# Editing an antibody Fv against a Methylosinus plasmid stabilization protein

The binder covers a mostly helical surface of a plasmid stabilization protein from Methylosinus, along with a short strand near its N terminus. The surface mixes nonpolar side chains with charged ones, most of them acidic. All structures and outcomes described here come from computation, and none has been measured in an experiment.

Target sequence: MARLVVTKLAEADLAGILAGVASEAGVGTAEKYCARFESFFDRLSVYPESYPTRPSLGSHIRVGVVFPYLVIYRHDAAEDMIGVLRILHGRRDITRDLLRA

Starting Fv: VH: EVQLQESGPSLVKPSQTLSLTCSVTGDPLRLFSRSWIRKFPGNKLEYMGYINFMGFVRYHPSLKSRISITRDTSKNQYYLQLNSVTTEDTATYYCARISSNYWGQGTSVTVSS VL: DIVLTQSPATLSVTPGDSVSLSCRASQSVDDDLHWYQQKSHESPRLLIKYAKPRLSGIPSRFSGSGSGTDFTLSINSVETEDFGMYFCQQADPLLFTFGGGTKLEIK

Computed backbone of the complex, before any changes:
Amino acid sequence: MARLVVTKLAEADLAGILAGVASEAGVGTAEKYCARFESFFDRLSVYPESYPTRPSLGSHIRVGVVFPYLVIYRHDAAEDMIGVLRILHGRRDITRDLLRA
Amino acid sequence: EVQLQESGPSLVKPSQTLSLTCSVTGDPLRLFSRSWIRKFPGNKLEYMGYINFMGFVRYHPSLKSRISITRDTSKNQYYLQLNSVTTEDTATYYCARISSNYWGQGTSVTVSS
Amino acid sequence: DIVLTQSPATLSVTPGDSVSLSCRASQSVDDDLHWYQQKSHESPRLLIKYAKPRLSGIPSRFSGSGSGTDFTLSINSVETEDFGMYFCQQADPLLFTFGGGTKLEIK
Repeated sequence: MARLVVTKLAEADLAGILAGVASEAGVGTAEKYCARFESFFDRLSVYPESYPTRPSLGSHIRVGVVFPYLVIYRHDAAEDMIGVLRILHGRRDITRDLLRA
Repeated sequence: EVQLQESGPSLVKPSQTLSLTCSVTGDPLRLFSRSWIRKFPGNKLEYMGYINFMGFVRYHPSLKSRISITRDTSKNQYYLQLNSVTTEDTATYYCARISSNYWGQGTSVTVSS
Repeated sequence: DIVLTQSPATLSVTPGDSVSLSCRASQSVDDDLHWYQQKSHESPRLLIKYAKPRLSGIPSRFSGSGSGTDFTLSINSVETEDFGMYFCQQADPLLFTFGGGTKLEIK
């Protein structure tokens, strides 16, 4: 399994998403999203290259999906590491500047 | 590196509350679900429940009236309380981040007069 | 809730034998079925995740197969260090369950 690391920006993204879901749709819905994101991270650790690269965003950048959210991540195959860079709503314009940490 | 370690009493009297602590190093609690599992003397494993990274809990239905899982993210610890124990609660107790295969070493708890 | 039924309860074998351990789910779990080994006085050790992939460091004599409701862990040419308990596990927040286990013991 690849070692998965969540950046501070991605942690803040996730916290904001879950707080928003809890406010708009209730804590039970937010809990279901927690489970979906964790399941996504666990499956990604076993299959780190299951999503295509997105070279316009940078070297080794890939975009996964936990609908309606996009999970922007990098897989370093040499180190067997995954960096989760951002978690953003799928309607948002995604640019290199949003990934700059 | 990630390490989990259980601590608490090895002997508890019937009808008392079993309280265990899982101390976690190298892995912040705010990111992943944390579980309690126990192994009975007959080698059966029971998934007792979890607390997720938002603080929500889920418990095995047979334990729901007696179990509480909590956490203190500032101490990087999470806890098990099991009320009204009987000899049937004698087991080895594990804390784990089960999906990523991080397990504590286990702590043996005997419930006896 | 999902019930996982493991069979046989006990397998007595000689080192060098090949064995298959069965896990049957009461309803489909797709590929969300995982295999653990537990030796005496040790913590459980994950062997296979999502029915088929072996974890890093797990010997190639272990292999997983199946999907849906019927799953198999195979050990090709059992070695002396392989004796112990084997559990299947289904991971769902509301349906966390272990199978009853299969004991692999020396004949």

Residues are numbered sequentially along each chain, not by an antibody scheme. Each candidate is made from the current lead and compared with it.

## Heavy-chain F56I

Heavy-chain Phe56, in CDR-H2, rests against target Val27 and Glu31. With isoleucine there, the candidate is predicted to bind about as well, and the starting design remains the current lead. Ile56 touches the same residues, which suggests that this contact does not need an aromatic ring.

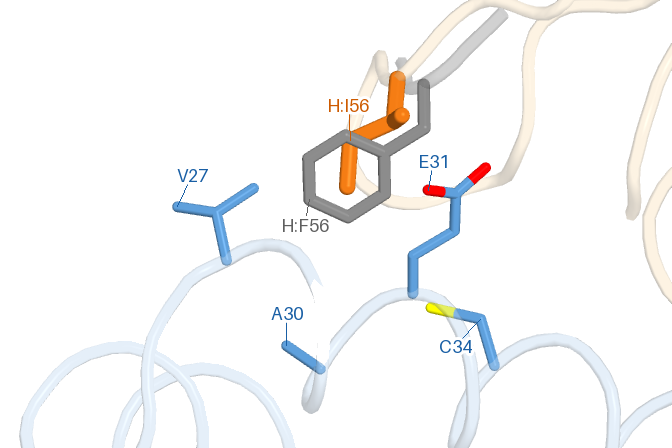
Heavy-chain F56I, with the old side chain in gray, the new one in orange, and target Val27, Ala30, Glu31 and Cys34 in blue. Throughout, dashed lines are the polar contacts of just the one model drawn; some don't hold up in repeat predictions, and the text doesn't count them.

## Heavy-chain R30Q

In CDR-H1, heavy-chain Arg30 forms a salt bridge with target Glu11. Changing it to glutamine leaves predicted binding about level, so the edit is dropped. Gln30 only grazes Glu11, implying that the salt bridge adds little.

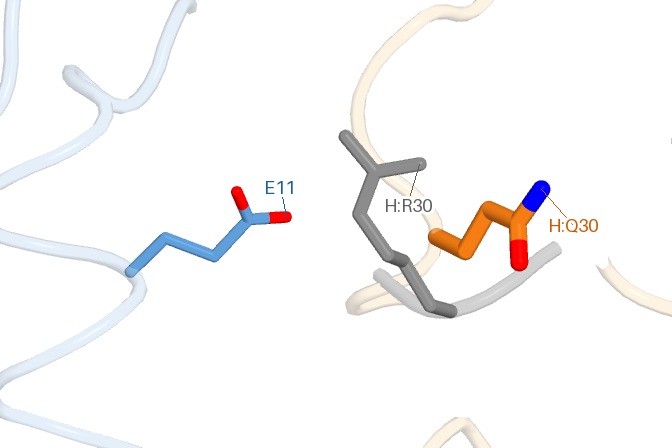
Heavy-chain R30Q with target Glu11.

## Heavy-chain F32L

This edit puts leucine in place of heavy-chain Phe32, a CDR-H1 residue in marginal contact with target Glu38. Predicted binding hardly moves, and phenylalanine stays. Leu32 meets Glu38 just as lightly, so there is probably little to lose at this stage.

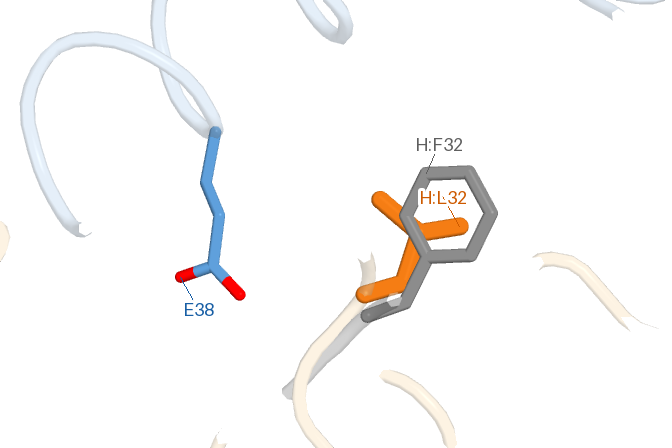
Heavy-chain F32L with target Glu38.

## Heavy-chain L31V

Heavy-chain Leu31, also in CDR-H1, lies against target Glu11. Shortening it to valine is predicted to boost binding, and this candidate becomes the current lead.

Val31 contacts target Val6 and Leu14 as well as Glu11. Neighboring heavy-chain Phe32 now meets target Phe41, although heavy-chain Met54 loses target Cys34. The compact side chain probably lets the loop settle more closely onto nonpolar surface.

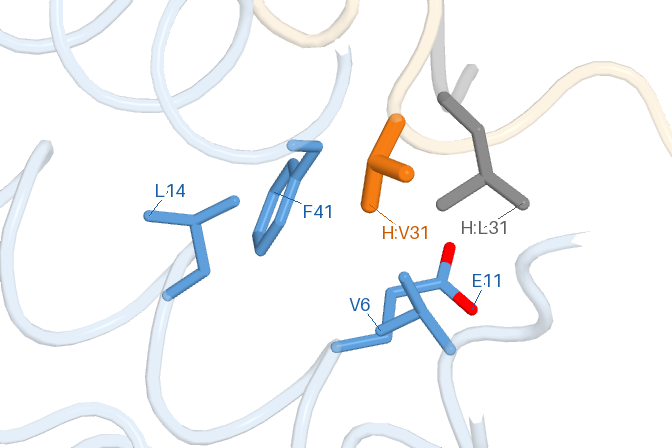
Heavy-chain L31V with target Val6, Glu11, Leu14 and Phe41.

## Heavy-chain R30E + light-chain D31R + light-chain L55F

Two of these edits reverse charges: heavy-chain Arg30 pairs with target Glu11, and light-chain Asp31, in CDR-L1, with target Arg43. The third enlarges light-chain Leu55, which touches target Met1 from CDR-L2. The candidate is predicted to bind much like the current lead and is set aside.

Both salt bridges disappear, while Phe55 keeps the Met1 contact. Heavy-chain Leu29 newly lies along target Leu4, Val5 and Val6. Either the bridges matter little or the added packing offsets their loss.

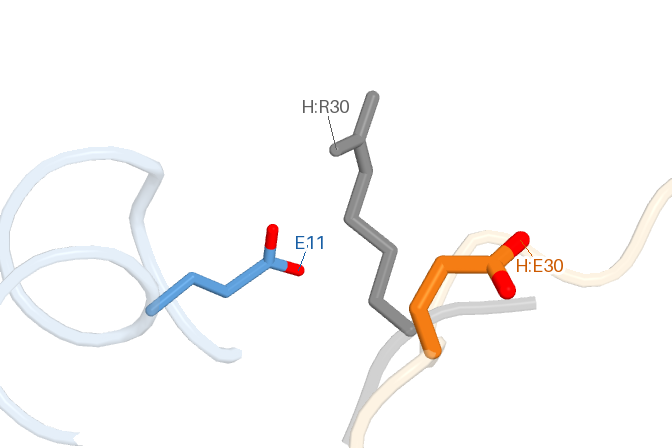
Heavy-chain R30E with target Glu11.

## Heavy-chain L29N + F56I + S99D

In the current lead, heavy-chain Leu29 in CDR-H1 has no stable contact with the target. Heavy-chain Phe56 touches target Val27 and Glu31, and heavy-chain Ser99 in CDR-H3 touches target Asp42. The combined candidate is predicted to bind better, and all three edits are carried forward.

Asn29 hydrogen-bonds to the backbone of target Leu4 and Val6 and rests against Val5. Ile56 keeps the old partners, while Asp99 brings a negative charge close to target Asp42, which is normally unfavorable. An amide suits an exposed strand backbone, and F56I alone made little difference earlier, so Asn29 is a plausible source of the gain. No candidate isolates it, however.

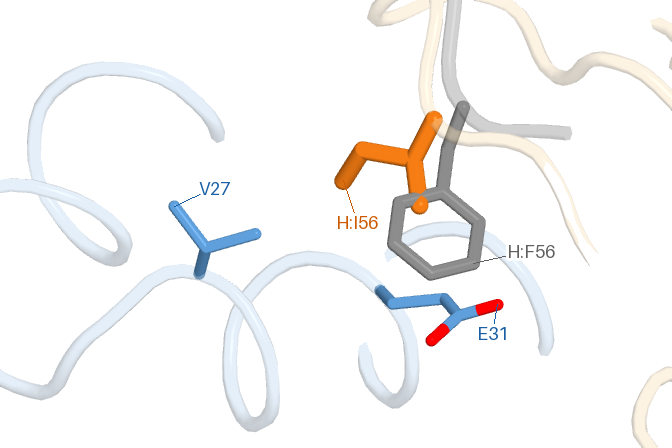
Heavy-chain F56I with target Val27 and Glu31.

## Heavy-chain S33R

Heavy-chain Ser33, in CDR-H1, hydrogen-bonds to target Glu38, partly through backbone. Arginine here is predicted to boost binding and joins the current lead.

Arg33 retains the backbone hydrogen bond, lies against Glu38 and forms a salt bridge with it. Light-chain Leu94 also gains contact with target Lys32. A long, positive side chain likely suits this acidic stretch of helix, particularly with heavy-chain Asp99 facing the same area.

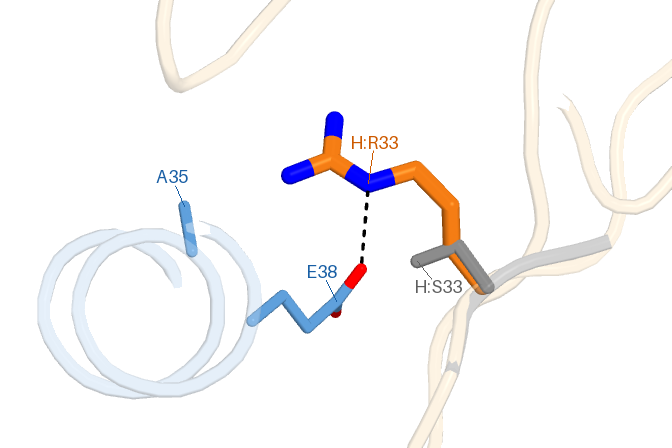
Heavy-chain S33R with target Ala35 and Glu38.

## Heavy-chain N52D

Aspartate replaces heavy-chain Asn52, a CDR-H2 residue that sits against target Cys34. The candidate is predicted to bind worse and is discarded. Asp52 still touches Cys34, and light-chain Asp32 even gains a salt bridge with target Arg43, though heavy-chain Asp99 loses its packing against target Asp42. Since the side chain's shape scarcely changes, the likely cost is a negative charge near target Glu31 and Glu38.

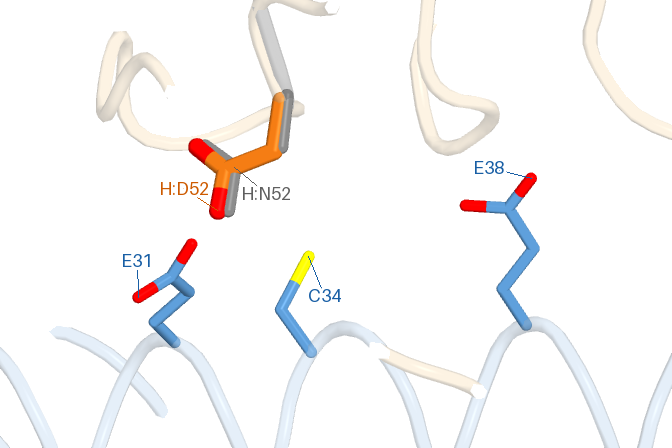
Heavy-chain N52D with target Glu31, Cys34 and Glu38.

## Light-chain Y50F

Light-chain Tyr50, in CDR-L2, lies across target Asp42, Arg43 and Val46, with hydrogen bonds to Asp42 and the Arg43 backbone. Removing its hydroxyl has no clear effect on predicted binding, and tyrosine is retained. Phe50 loses the hydrogen bonds but covers the same residues, so the ring seems to supply most of this position's value.

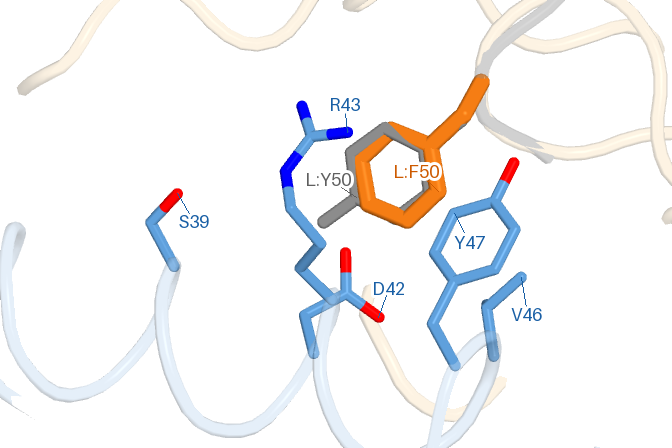
Light-chain Y50F with target Ser39, Asp42, Arg43, Val46 and Tyr47.

## Heavy-chain N52G + heavy-chain F53D + light-chain P93A

Heavy-chain Asn52 touches target Cys34, and heavy-chain Phe53 beside it spans target Glu11, Leu14, Ala15 and Leu18. Light-chain Pro93, in CDR-L3, just brushes target Ala35. Together the edits are predicted to diminish binding greatly, and none is kept.

The candidate cannot be placed reliably on the target, so its contacts are unknown. Trading an aromatic ring for a charge on a largely nonpolar patch is a plausible cause, but the other two edits could also alter loop shape.

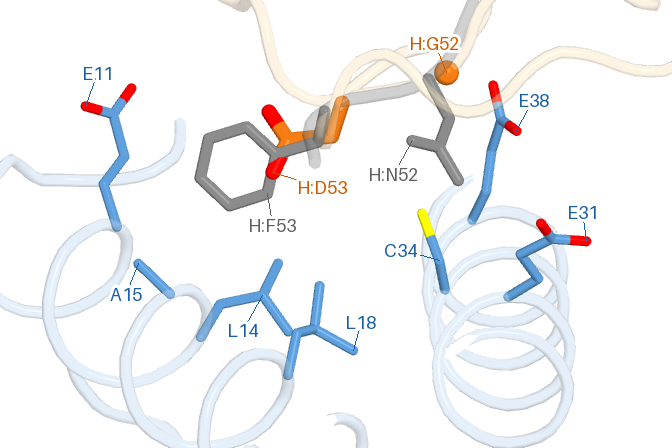
Heavy-chain N52G + F53D with target Glu11, Leu14, Ala15, Leu18, Glu31, Cys34 and Glu38.

## Heavy-chain M54D

Heavy-chain Met54, in CDR-H2, nestles against target Leu18 and Ala30. With aspartate instead, the candidate is predicted to bind far worse, so methionine stays. Asp54 keeps only Leu18, and several contacts elsewhere disappear, including the packing of heavy-chain Arg30 against target Glu11. The carboxylate probably gives up water here without finding a polar partner.

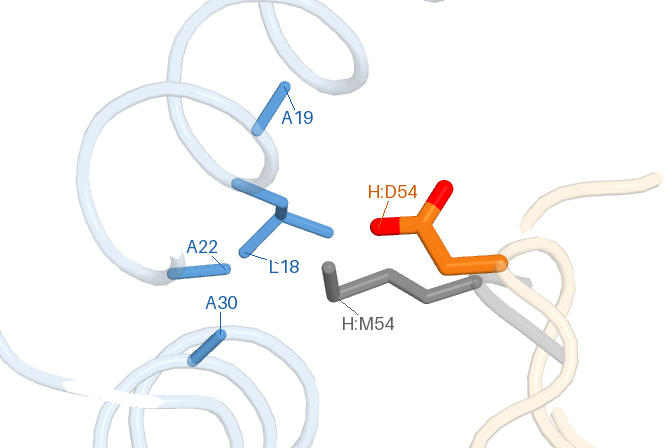
Heavy-chain M54D with target Leu18, Ala19, Ala22 and Ala30.

## Heavy-chain I56E

Glutamate takes the place of heavy-chain Ile56, which contacts target Val27 and Glu31. The edit is predicted to diminish binding sharply and is rejected. Glu56 has no lasting contact with the target, and the binder shifts, with heavy-chain Asn52, Phe53 and Met54 each losing a partner. Repulsion from target Glu31 may be what displaces the loop.

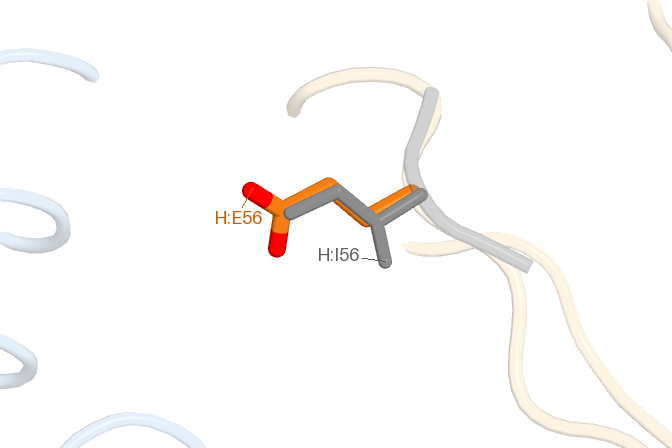
Heavy-chain I56E, with the old binder laid onto the new pose and no target residue near enough to draw.

## Heavy-chain I56T

The same heavy-chain Ile56, against target Val27 and Glu31, now becomes threonine. Predicted binding is about the same, and the current lead keeps isoleucine. Thr56 touches Glu31 but no longer packs against Val27. That loss appears affordable, which points to charge as the trouble with glutamate.

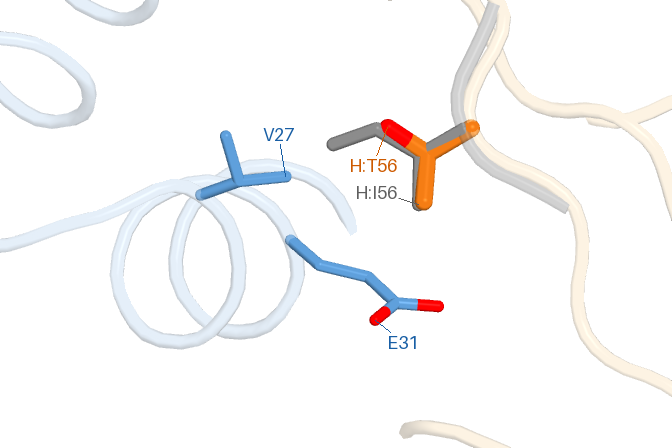
Heavy-chain I56T with target Val27 and Glu31.

## Heavy-chain R33I + heavy-chain V57A + light-chain L94E

Heavy-chain Arg33 makes the salt bridge with target Glu38, and heavy-chain Val57 in CDR-H2 skims target Glu31. Light-chain Leu94 in CDR-L3 leans on target Glu31 and Lys32. This candidate is predicted to bind much worse, leaving the current lead unchanged.

Ile33 still touches Glu38, but without the salt bridge or backbone hydrogen bond, and neither Ala57 nor Glu94 holds a contact. Heavy-chain Phe32 also loses target Glu38 and Phe41. The lost ion pair and a new acid near target Glu31 may both contribute, but their effects cannot be separated.

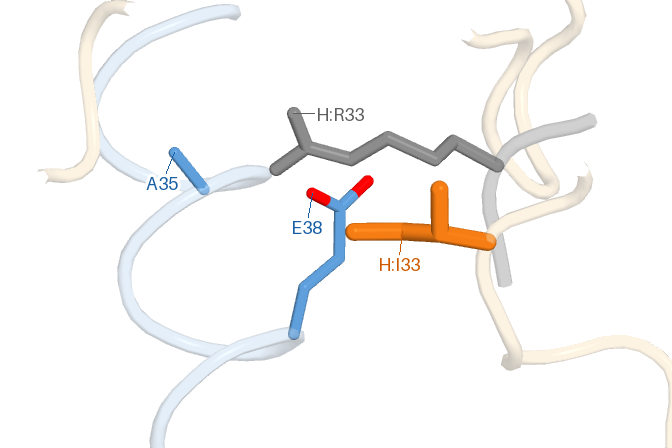
Heavy-chain R33I with target Ala35 and Glu38.

## Heavy-chain F53N

Here the only edit is to heavy-chain Phe53, whose ring covers target Glu11, Leu14, Ala15 and Leu18. Asparagine is predicted to diminish binding severely and is not adopted. Asn53 makes only glancing contact with target Leu14, Leu18 and Cys34. Because even an uncharged replacement is costly, the large nonpolar surface of the ring is probably what matters.

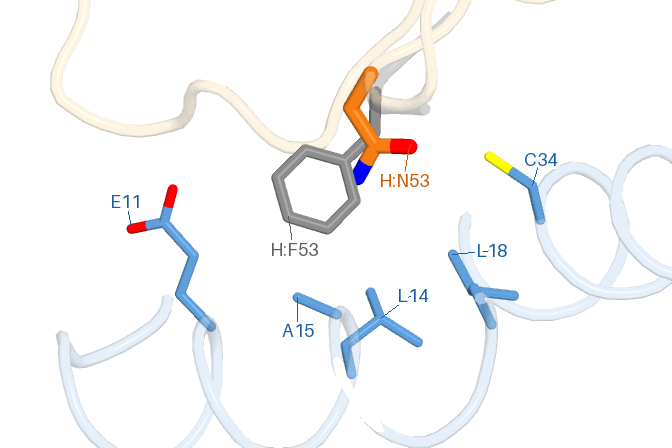
Heavy-chain F53N with target Glu11, Leu14, Ala15, Leu18 and Cys34.

## Light-chain S56R

Light-chain Ser56, in CDR-L2, scarcely reaches target Met1. The arginine candidate is predicted to bind about equally well and is not carried forward. Arg56 brushes target Met1 and Asp80 without forming a salt bridge, consistent with a peripheral position that contributes little.

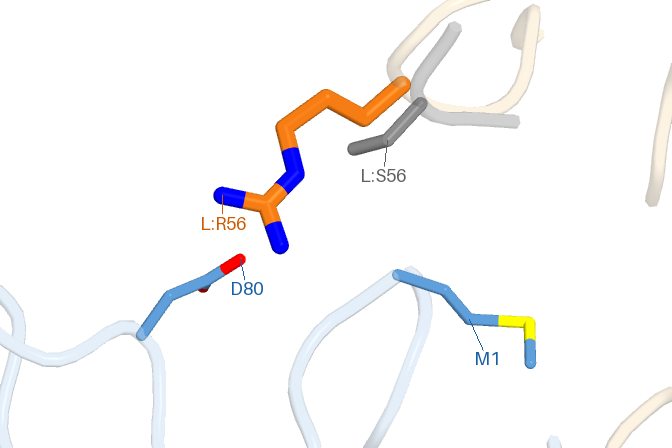
Light-chain S56R with target Met1 and Asp80.

## The final design: heavy-chain L29N + L31V + S33R + F56I + S99D

The best design overall is the lead established by S33R, with five heavy-chain edits and an unchanged light chain. It is predicted to bind far better than the starting Fv, and its interface is modelled with confidence.

Final Fv: VH: EVQLQESGPSLVKPSQTLSLTCSVTGDPNRVFRRSWIRKFPGNKLEYMGYINFMGIVRYHPSLKSRISITRDTSKNQYYLQLNSVTTEDTATYYCARIDSNYWGQGTSVTVSS VL: DIVLTQSPATLSVTPGDSVSLSCRASQSVDDDLHWYQQKSHESPRLLIKYAKPRLSGIPSRFSGSGSGTDFTLSINSVETEDFGMYFCQQADPLLFTFGGGTKLEIK

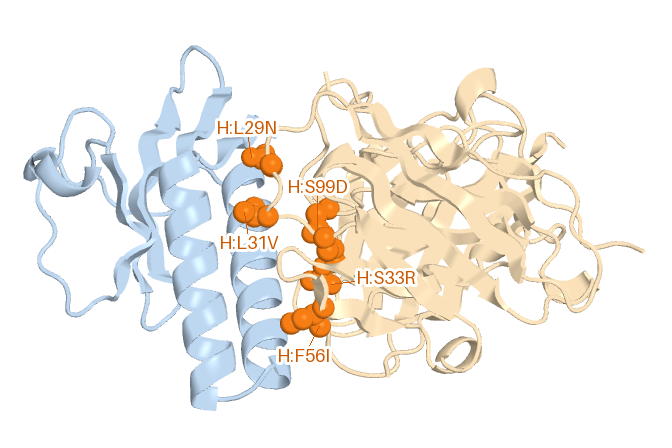
The whole final complex, with the target in pale blue, the binder in pale orange and the side chains that differ from the start as orange spheres.

## What this target wants from a binder

The predictions favor nonpolar cover for the patch around target Leu14 and Leu18: an aromatic ring at heavy-chain 53, a hydrophobic side chain such as methionine at 54, and compact valine over leucine at 31. They also favor arginine at heavy-chain 33, paired with target Glu38. Asparagine at heavy-chain 29 bonds to the target's strand backbone, though its benefit is seen only in combination with other edits.

Other positions allow more freedom. Heavy-chain 56 accepts phenylalanine, isoleucine or threonine, and light-chain 50 accepts tyrosine or phenylalanine. The salt bridge from heavy-chain 30 appears dispensable.

The predictions disfavor a small polar residue at heavy-chain 53 and acidic side chains at heavy-chain 52, 54 and 56, where CDR-H2 faces nonpolar surface bordered by the target's own glutamates.